Researcher: The target is an ACT-like domain-containing bHLH transcription factor from a flowering plant, possibly just one domain of it. The binder is a 63-residue minibinder.

Target sequence: MQVSVSSVELEKKRGFRINVSMEKSQPELLTSVLEAFEELGLDVLDADVSCADDTAFRLEALGSSQSEAAERSVDEQMVRHAVLQAIKKCMDGSSI

Starting binder: NNDGEDEQYQKLLKILDRLLEKLEKKQKGDRNASKEARAKRAKQFKAFLKKLLKAFKKIAKQQ

Structure prediction before any mutation:
């Protein structure tokens, strides 16, 4: 499982490029990551999702801050942690 | 279970609807964008949404 985040500038707004790579895919991954972006106050501008070898999951997303207040409160580490937590909940969802 | 997959599909549709509404609100507020530029952005965004739906269905079939 690999999650990387880098900062980008999108039309004078702070944005992030998010890359997710996993060996096992499942439907909950896509919805959980998108929800994490909404909780962080990020607008998803574009995303590419692929499944290599029928099992791998890869997502590259481009998100921007919704407001100047969100720009001041969100950084790369926060985005990475939120995405990781969303993925971990999907992977641990079948446990008690 | 099949009910869980249908729930995730409906959840995805709701998320995509919210993303589209946000785009439309942003384009309404952009006075500098021409009607043609707005139409192109909307077309590109709808194509992006279709890619997400296709990817979801492919992942769900593998399960």
């Amino acid at each position: 499982m690999q999650v990387s985040v880098s900062s980008v500038e999108l039309e004078k707004k702070r944005g992030f490029r998010i890359n997710v790579s996993m060996e096992k895919s499942q439907p909950e991954l896509l919805t959980s990551v998108l929800e994490a972006f909404e909780e962080l106050g990020l607008d998803v501008l574009d995303a590419d999702v692929s499944c290599a070898d029928d099992t791998a999951f890869r997502l590259e997303a481009l998100g921007s801050s919704q407001s100047e207040a969100a720009e001041r409160s969100v950084d790369e580490q926060m985005v990475r942690h939120a995405v990781l937590q969303a993925i971990k909940k999907c992977m641990d969802g079948s446990s008690i | 279970n099949n009910d869980g997959e249908d729930e995730q599909y409906q959840k995805l549709l709701k998320i995509l609807d919210r993303l589209l509404e946000k785009l439309e609100k942003k384009q309404k507020g952009d006075r500098n964008a021409s009607k043609e530029a707005r139409a192109k952005r909307a077309k590109q965004f709808k194509a992006f949404l279709k890619k997400l739906l296709k990817a979801f269905k492919k992942i769900a079939k593998q399960q």

Where do they meet?

Modeller: The binder's first helix lies along a target helix bearing T31, L34, E35 and E38. Its second follows the target's acidic strand, D43 to V49, and reaches target P27. All structures and binding effects here are computed from modelled interfaces, not measured.

Researcher: Binder K11 forms a salt bridge with target E35, and binder K51 with target D48. Does binding survive K11→Y and K51→Y intact?

Modeller: No, it is predicted to weaken greatly, and the mutant has no reliable pose. Removing two positive charges that face acidic residues is a plausible cause.

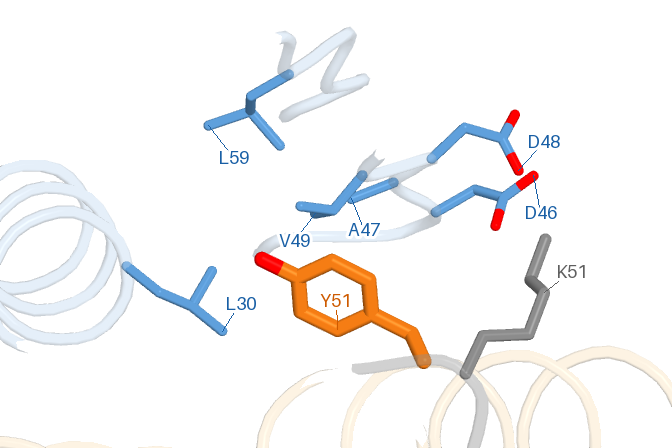
K51→Y overlaid on the parent's pose, with the old side chain gray, the new one orange and target residues, including D46, D48 and V49, blue. Throughout, dashed lines are the polar contacts of just the one model drawn; a bond that most other predictions lack is treated as absent in the text.

Researcher: Binder F56 rests against target P27. Is the mutant with F56→E and K11→M, again replacing target E35's partner, predicted to be the better binder?

Modeller: No, predicted far worse, with no dependable placement. It probably suffers from losing a salt bridge while putting a charge against nonpolar proline.

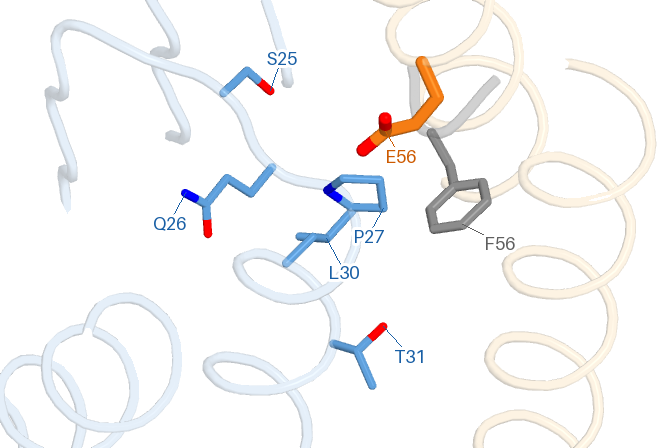
F56→E beside target P27 and L30.

Researcher: Binder F45 grazes target V44 and L45, while binder Q62 lies against target D54. Are F45→G and Q62→P harmful or helpful?

Modeller: Harmful, the predictions suggest. Neither new residue holds a contact, and binder I59 and Q63 both lose target S25. Glycine and proline each tend to destabilize helices, so the second helix may loosen.

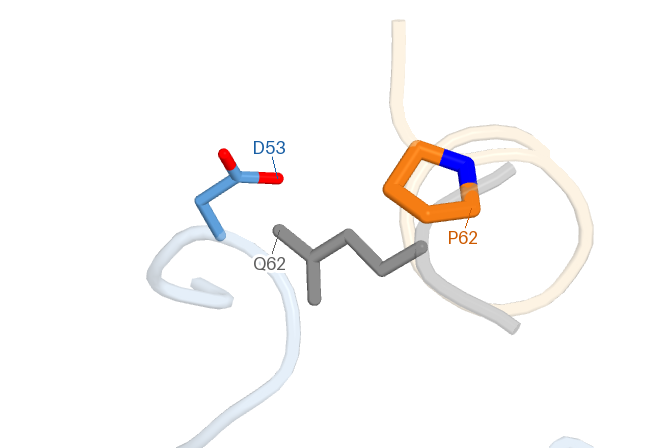
Q62→P near target D53, with the parent overlaid on the mutant's pose.

Researcher: Binder R18 pairs with target E38, binder K22 brushes target E38, D43 and Q66, and binder F48 covers target V44, D46 and A47. Do R18→N, K22→F and F48→R improve binding, or are they a liability?

Modeller: They are a large predicted liability, leaving the pose uncertain. The lost salt bridge and a charge on the strand's nonpolar patch could both contribute.

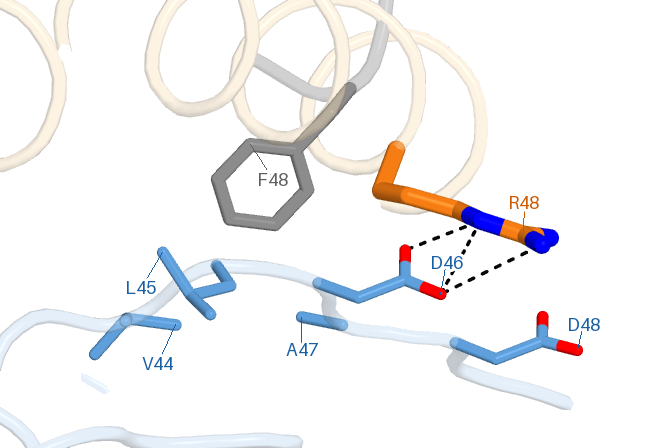
F48→R beside target V44, D46 and A47.

Researcher: Binder Q8 touches target E28 and hydrogen-bonds to target T31. Binder K26 pairs with target D43, close to the like-charged target K13. Should Q8→I with K26→Q be considered a gain-of-binding mutant?

Modeller: No, predicted binding drops sharply, and no trustworthy pose emerges. Giving up the hydrogen bond and salt bridge probably outweighs any relief from repulsion.

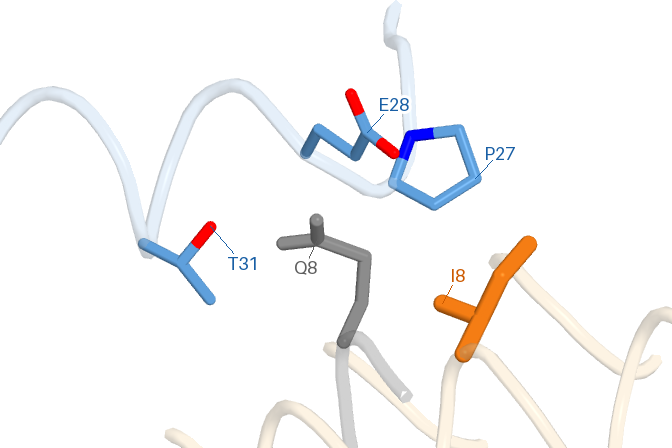
Q8→I beside target P27, E28 and T31.

Researcher: Binder L12, like Q8, contacts target T31. Does binding survive Q8→E and L12→N intact?

Modeller: No, it is predicted to weaken severely, with no settled pose. The glutamate may repel target E28, and asparagine is a poor substitute for leucine's nonpolar surface.

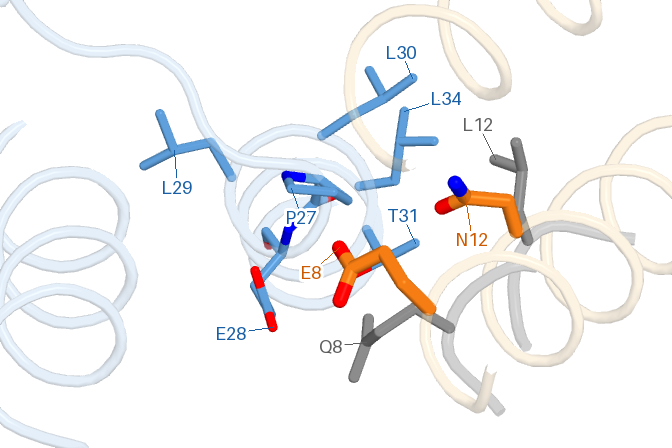
Q8→E and L12→N overlaid on the parent's pose, near target E28, T31 and L34.

Researcher: Binder L19 has no stable contact, while F48 sits on target V44, D46 and A47. Is the mutant with L19→M and F48→M predicted to be the better binder?

Modeller: Yes, predicted better, and it becomes the parent sequence. M48 keeps those contacts, and M19 reaches target V44. Binder R18 adds packing against target E38, though binder K51 loses its salt bridge. Flexible methionines may fit around the valine better, but neither can be credited alone.

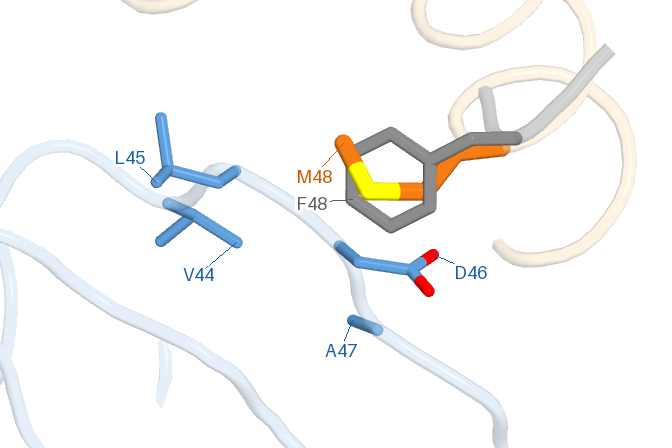
F48→M beside target V44, D46 and A47.

Researcher: Binder K51 now lacks a steady partner, and binder A60 touches target P27. Are K51→R and A60→V harmful or helpful?

Modeller: Helpful, by prediction, and both enter the parent sequence. R51 forms salt bridges with target D46 and D48 and hydrogen-bonds to target A47's backbone, while V60 stays on the proline. Binder K22 also pairs with target D43, and binder R41 bonds to target L45's backbone. Arginine's broad charged group plausibly suits this acidic strand, though valine may contribute.

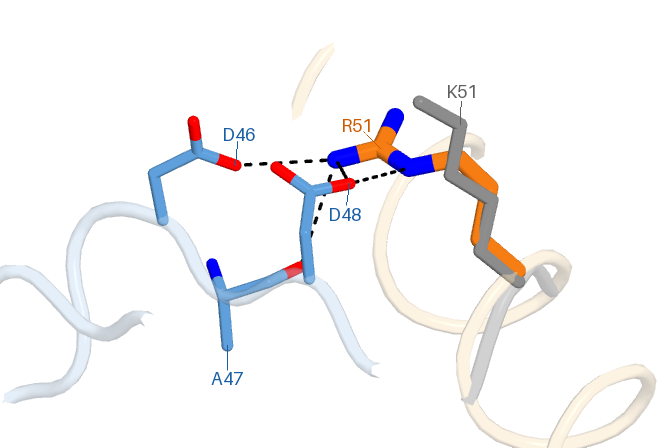
K51→R beside target D46, A47 and D48.

Researcher: Binder K46 has no lasting contact, and Q62 now only skims target S25, C51, A52, D53 and T55. Do K46→E and Q62→A improve binding, or are they a liability?

Modeller: Neither; the pair is predicted neutral, so the parent sequence stays. A62 settles against target D54, but the new bonds from binder K22 and R41 disappear, as does binder K58's contact with target C51. Gains and losses may cancel.

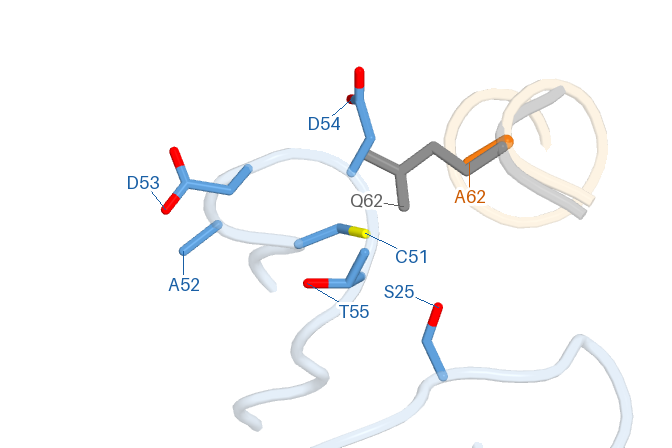
Q62→A near target S25, C51 and D54.

Researcher: Binder E5 and Q27 also lack steady contacts. Should E5→D and Q27→N, with that same Q62→A, be considered a gain-of-binding mutant?

Modeller: Yes, it gains predicted binding, and all three carry forward. A62 again meets target D54, D5 grazes target P27, and N27 has no stable partner. Binder R41 and K58 lose their contacts again, so the interface doesn't readily explain the gain.

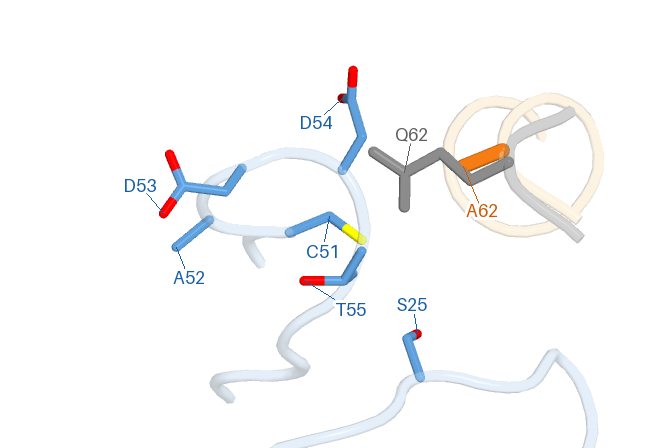
Q62→A beside target D53, D54 and T55.

Researcher: Binder D5 grazes target P27, and binder F56 now lies against target P27 and L30. Does binding survive D5→P and F56→H intact?

Modeller: No, it is predicted to weaken. P5 holds no contact, and H56 keeps only target P27, although binder L52 picks up target L30. The smaller, more polar histidine probably suits this nonpolar patch less.

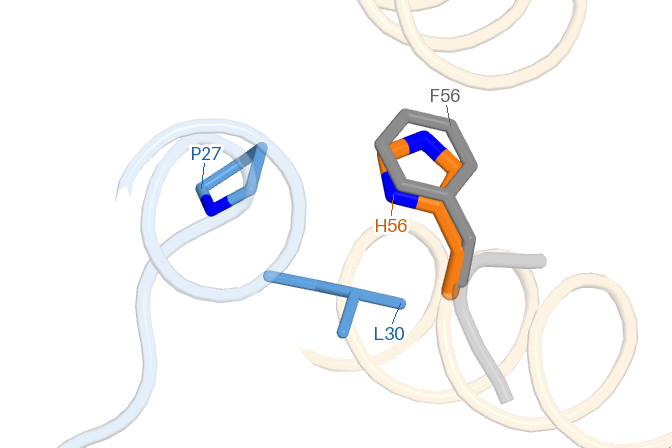
F56→H beside target P27 and L30.

Researcher: Binder Q8 contacts target E28 and T31, binder L12 target L30 and T31, and binder A62 target D54. Is the mutant with Q8→D, L12→F and A62→G predicted to be the better binder?

Modeller: No, predicted worse. F12 additionally reaches target L34, but D8 loses the hydrogen bond and puts negative charge near target E28. G62 hardly reaches target D54, and binder K11's packing shifts from target E35 to T31. Repulsion and lost contacts may outweigh the ring's reach.

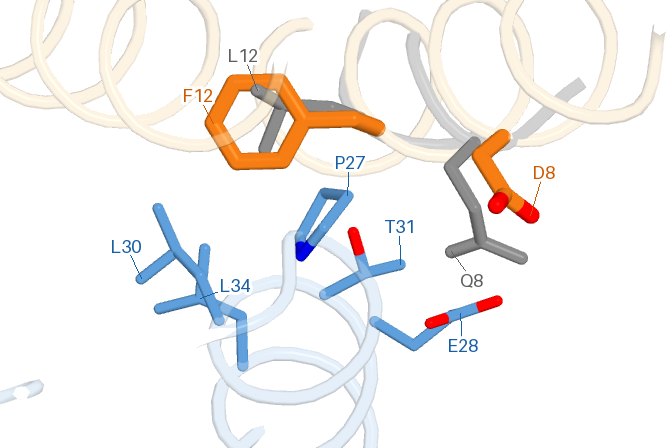
L12→F and Q8→D near target E28, L30, T31 and L34.

Researcher: Binder D5 and L16 lightly touch target P27 and L34, respectively. Are D5→E and L16→H harmful or helpful?

Modeller: Harmful, as modelled. Both light contacts fade, although binder L52 gains target V49. Such small changes explain little; histidine might disturb packing between the binder's helices.

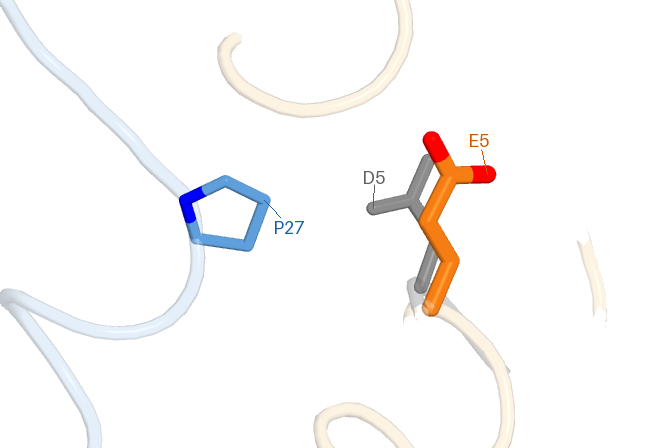
D5→E near target P27.

Researcher: Binder N1 has no steady partner, and K22 now only brushes target E38, D43 and Q66. Do N1→S and K22→R improve binding, or are they a liability?

Modeller: They improve predicted binding and join the parent sequence. R22 forms a salt bridge with target D43 and leans on target Q66. S1 makes no stable contact, so arginine's longer reach is the likelier explanation, though it isn't tested alone.

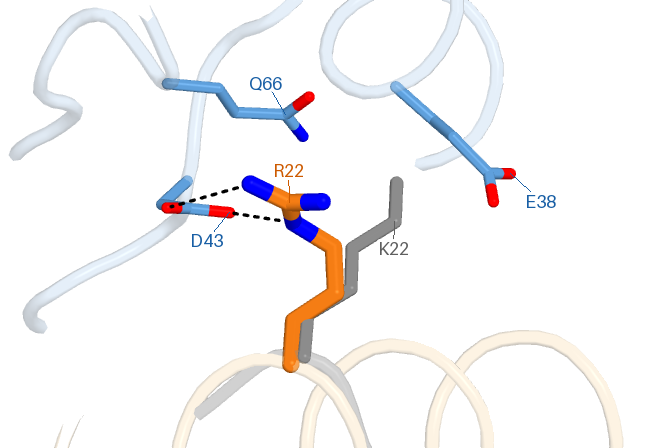
K22→R beside target E38, D43 and Q66.

Researcher: Binder K11 pairs with target E35, binder F45 grazes target V44 and L45, and binder R51 holds target D46 and the A47 backbone. Should K11→N, F45→I and R51→H be considered a gain-of-binding mutant?

Modeller: No, predicted binding is about the same, so the parent sequence stays. N11 hydrogen-bonds to target E35, H51 meets target D48 and bonds to target V49's backbone, and I45 holds no contact. Nearby packing is both gained and lost. The new hydrogen bonds may compensate for the missing salt bridges.

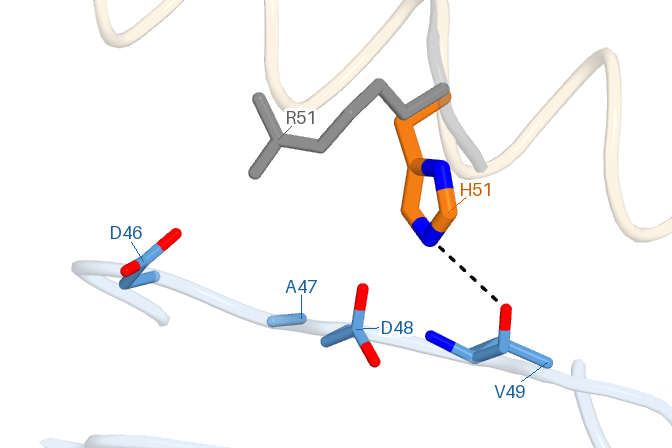
R51→H beside target D46, A47, D48 and V49.

Researcher: Binder L12 sits against target L30 and T31, and binder R18 packs and pairs with target E38. Does binding survive L12→H and R18→M intact?

Modeller: No, it is predicted to weaken. H12 keeps target L30 and hydrogen-bonds to target T31, while binder Q8's bond moves to target E28. M18 scarcely reaches target E38. Losing that salt bridge and adding polarity at position 12 may both cost.

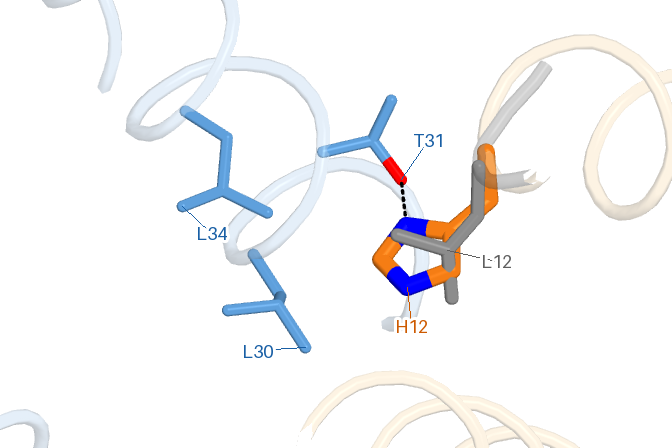
L12→H beside target L30, T31 and L34.

Researcher: Which design comes out best overall?

Modeller: The current parent sequence, predicted to bind far better than the start. It carries N1→S, E5→D, L19→M, K22→R, Q27→N, F48→M, K51→R, A60→V and Q62→A.

Final binder: SNDGDDEQYQKLLKILDRMLERLEKKNKGDRNASKEARAKRAKQFKAMLKRLLKAFKKIVKAQ

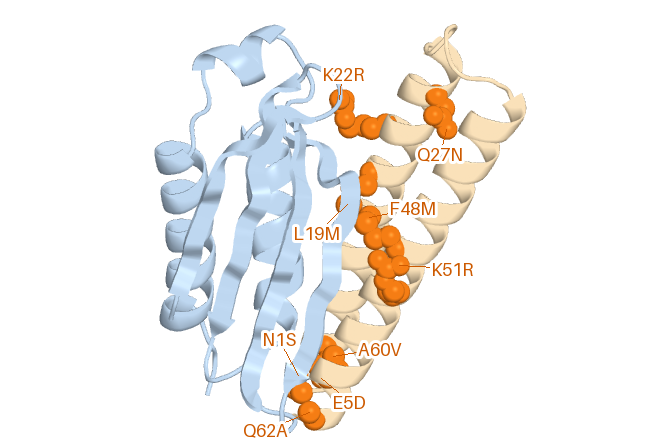
The final complex, with the target pale blue, the binder pale orange and side chains that differ from the start as orange spheres.

Researcher: What does this target want from a binder?

Modeller: The predictions favor nonpolar packing bordered by positive charges. Binder L12 and I15 cover the target helix around L30, T31 and L34. Flexible methionines at binder 19 and 48 meet target V44, and binder F56, I59 and V60 surround target P27. Arginines at binder 18, 22 and 51 pair with target E38, D43 and D46, respectively, supported by binder K11 on target E35 and binder K26 on target D43. Neutral glutamine at binder 8 hydrogen-bonds to target T31.

The predictions disfavor acids at binder 8, polar or charged replacements at 12, 48 and 56, and helix breakers in the second helix. Removing salt bridges usually accompanies weaker predicted binding, although asparagine at 11 and histidine at 51 are tolerated in a mutant where both make hydrogen bonds. Every mutant combines substitutions, so each single-position preference remains an inference.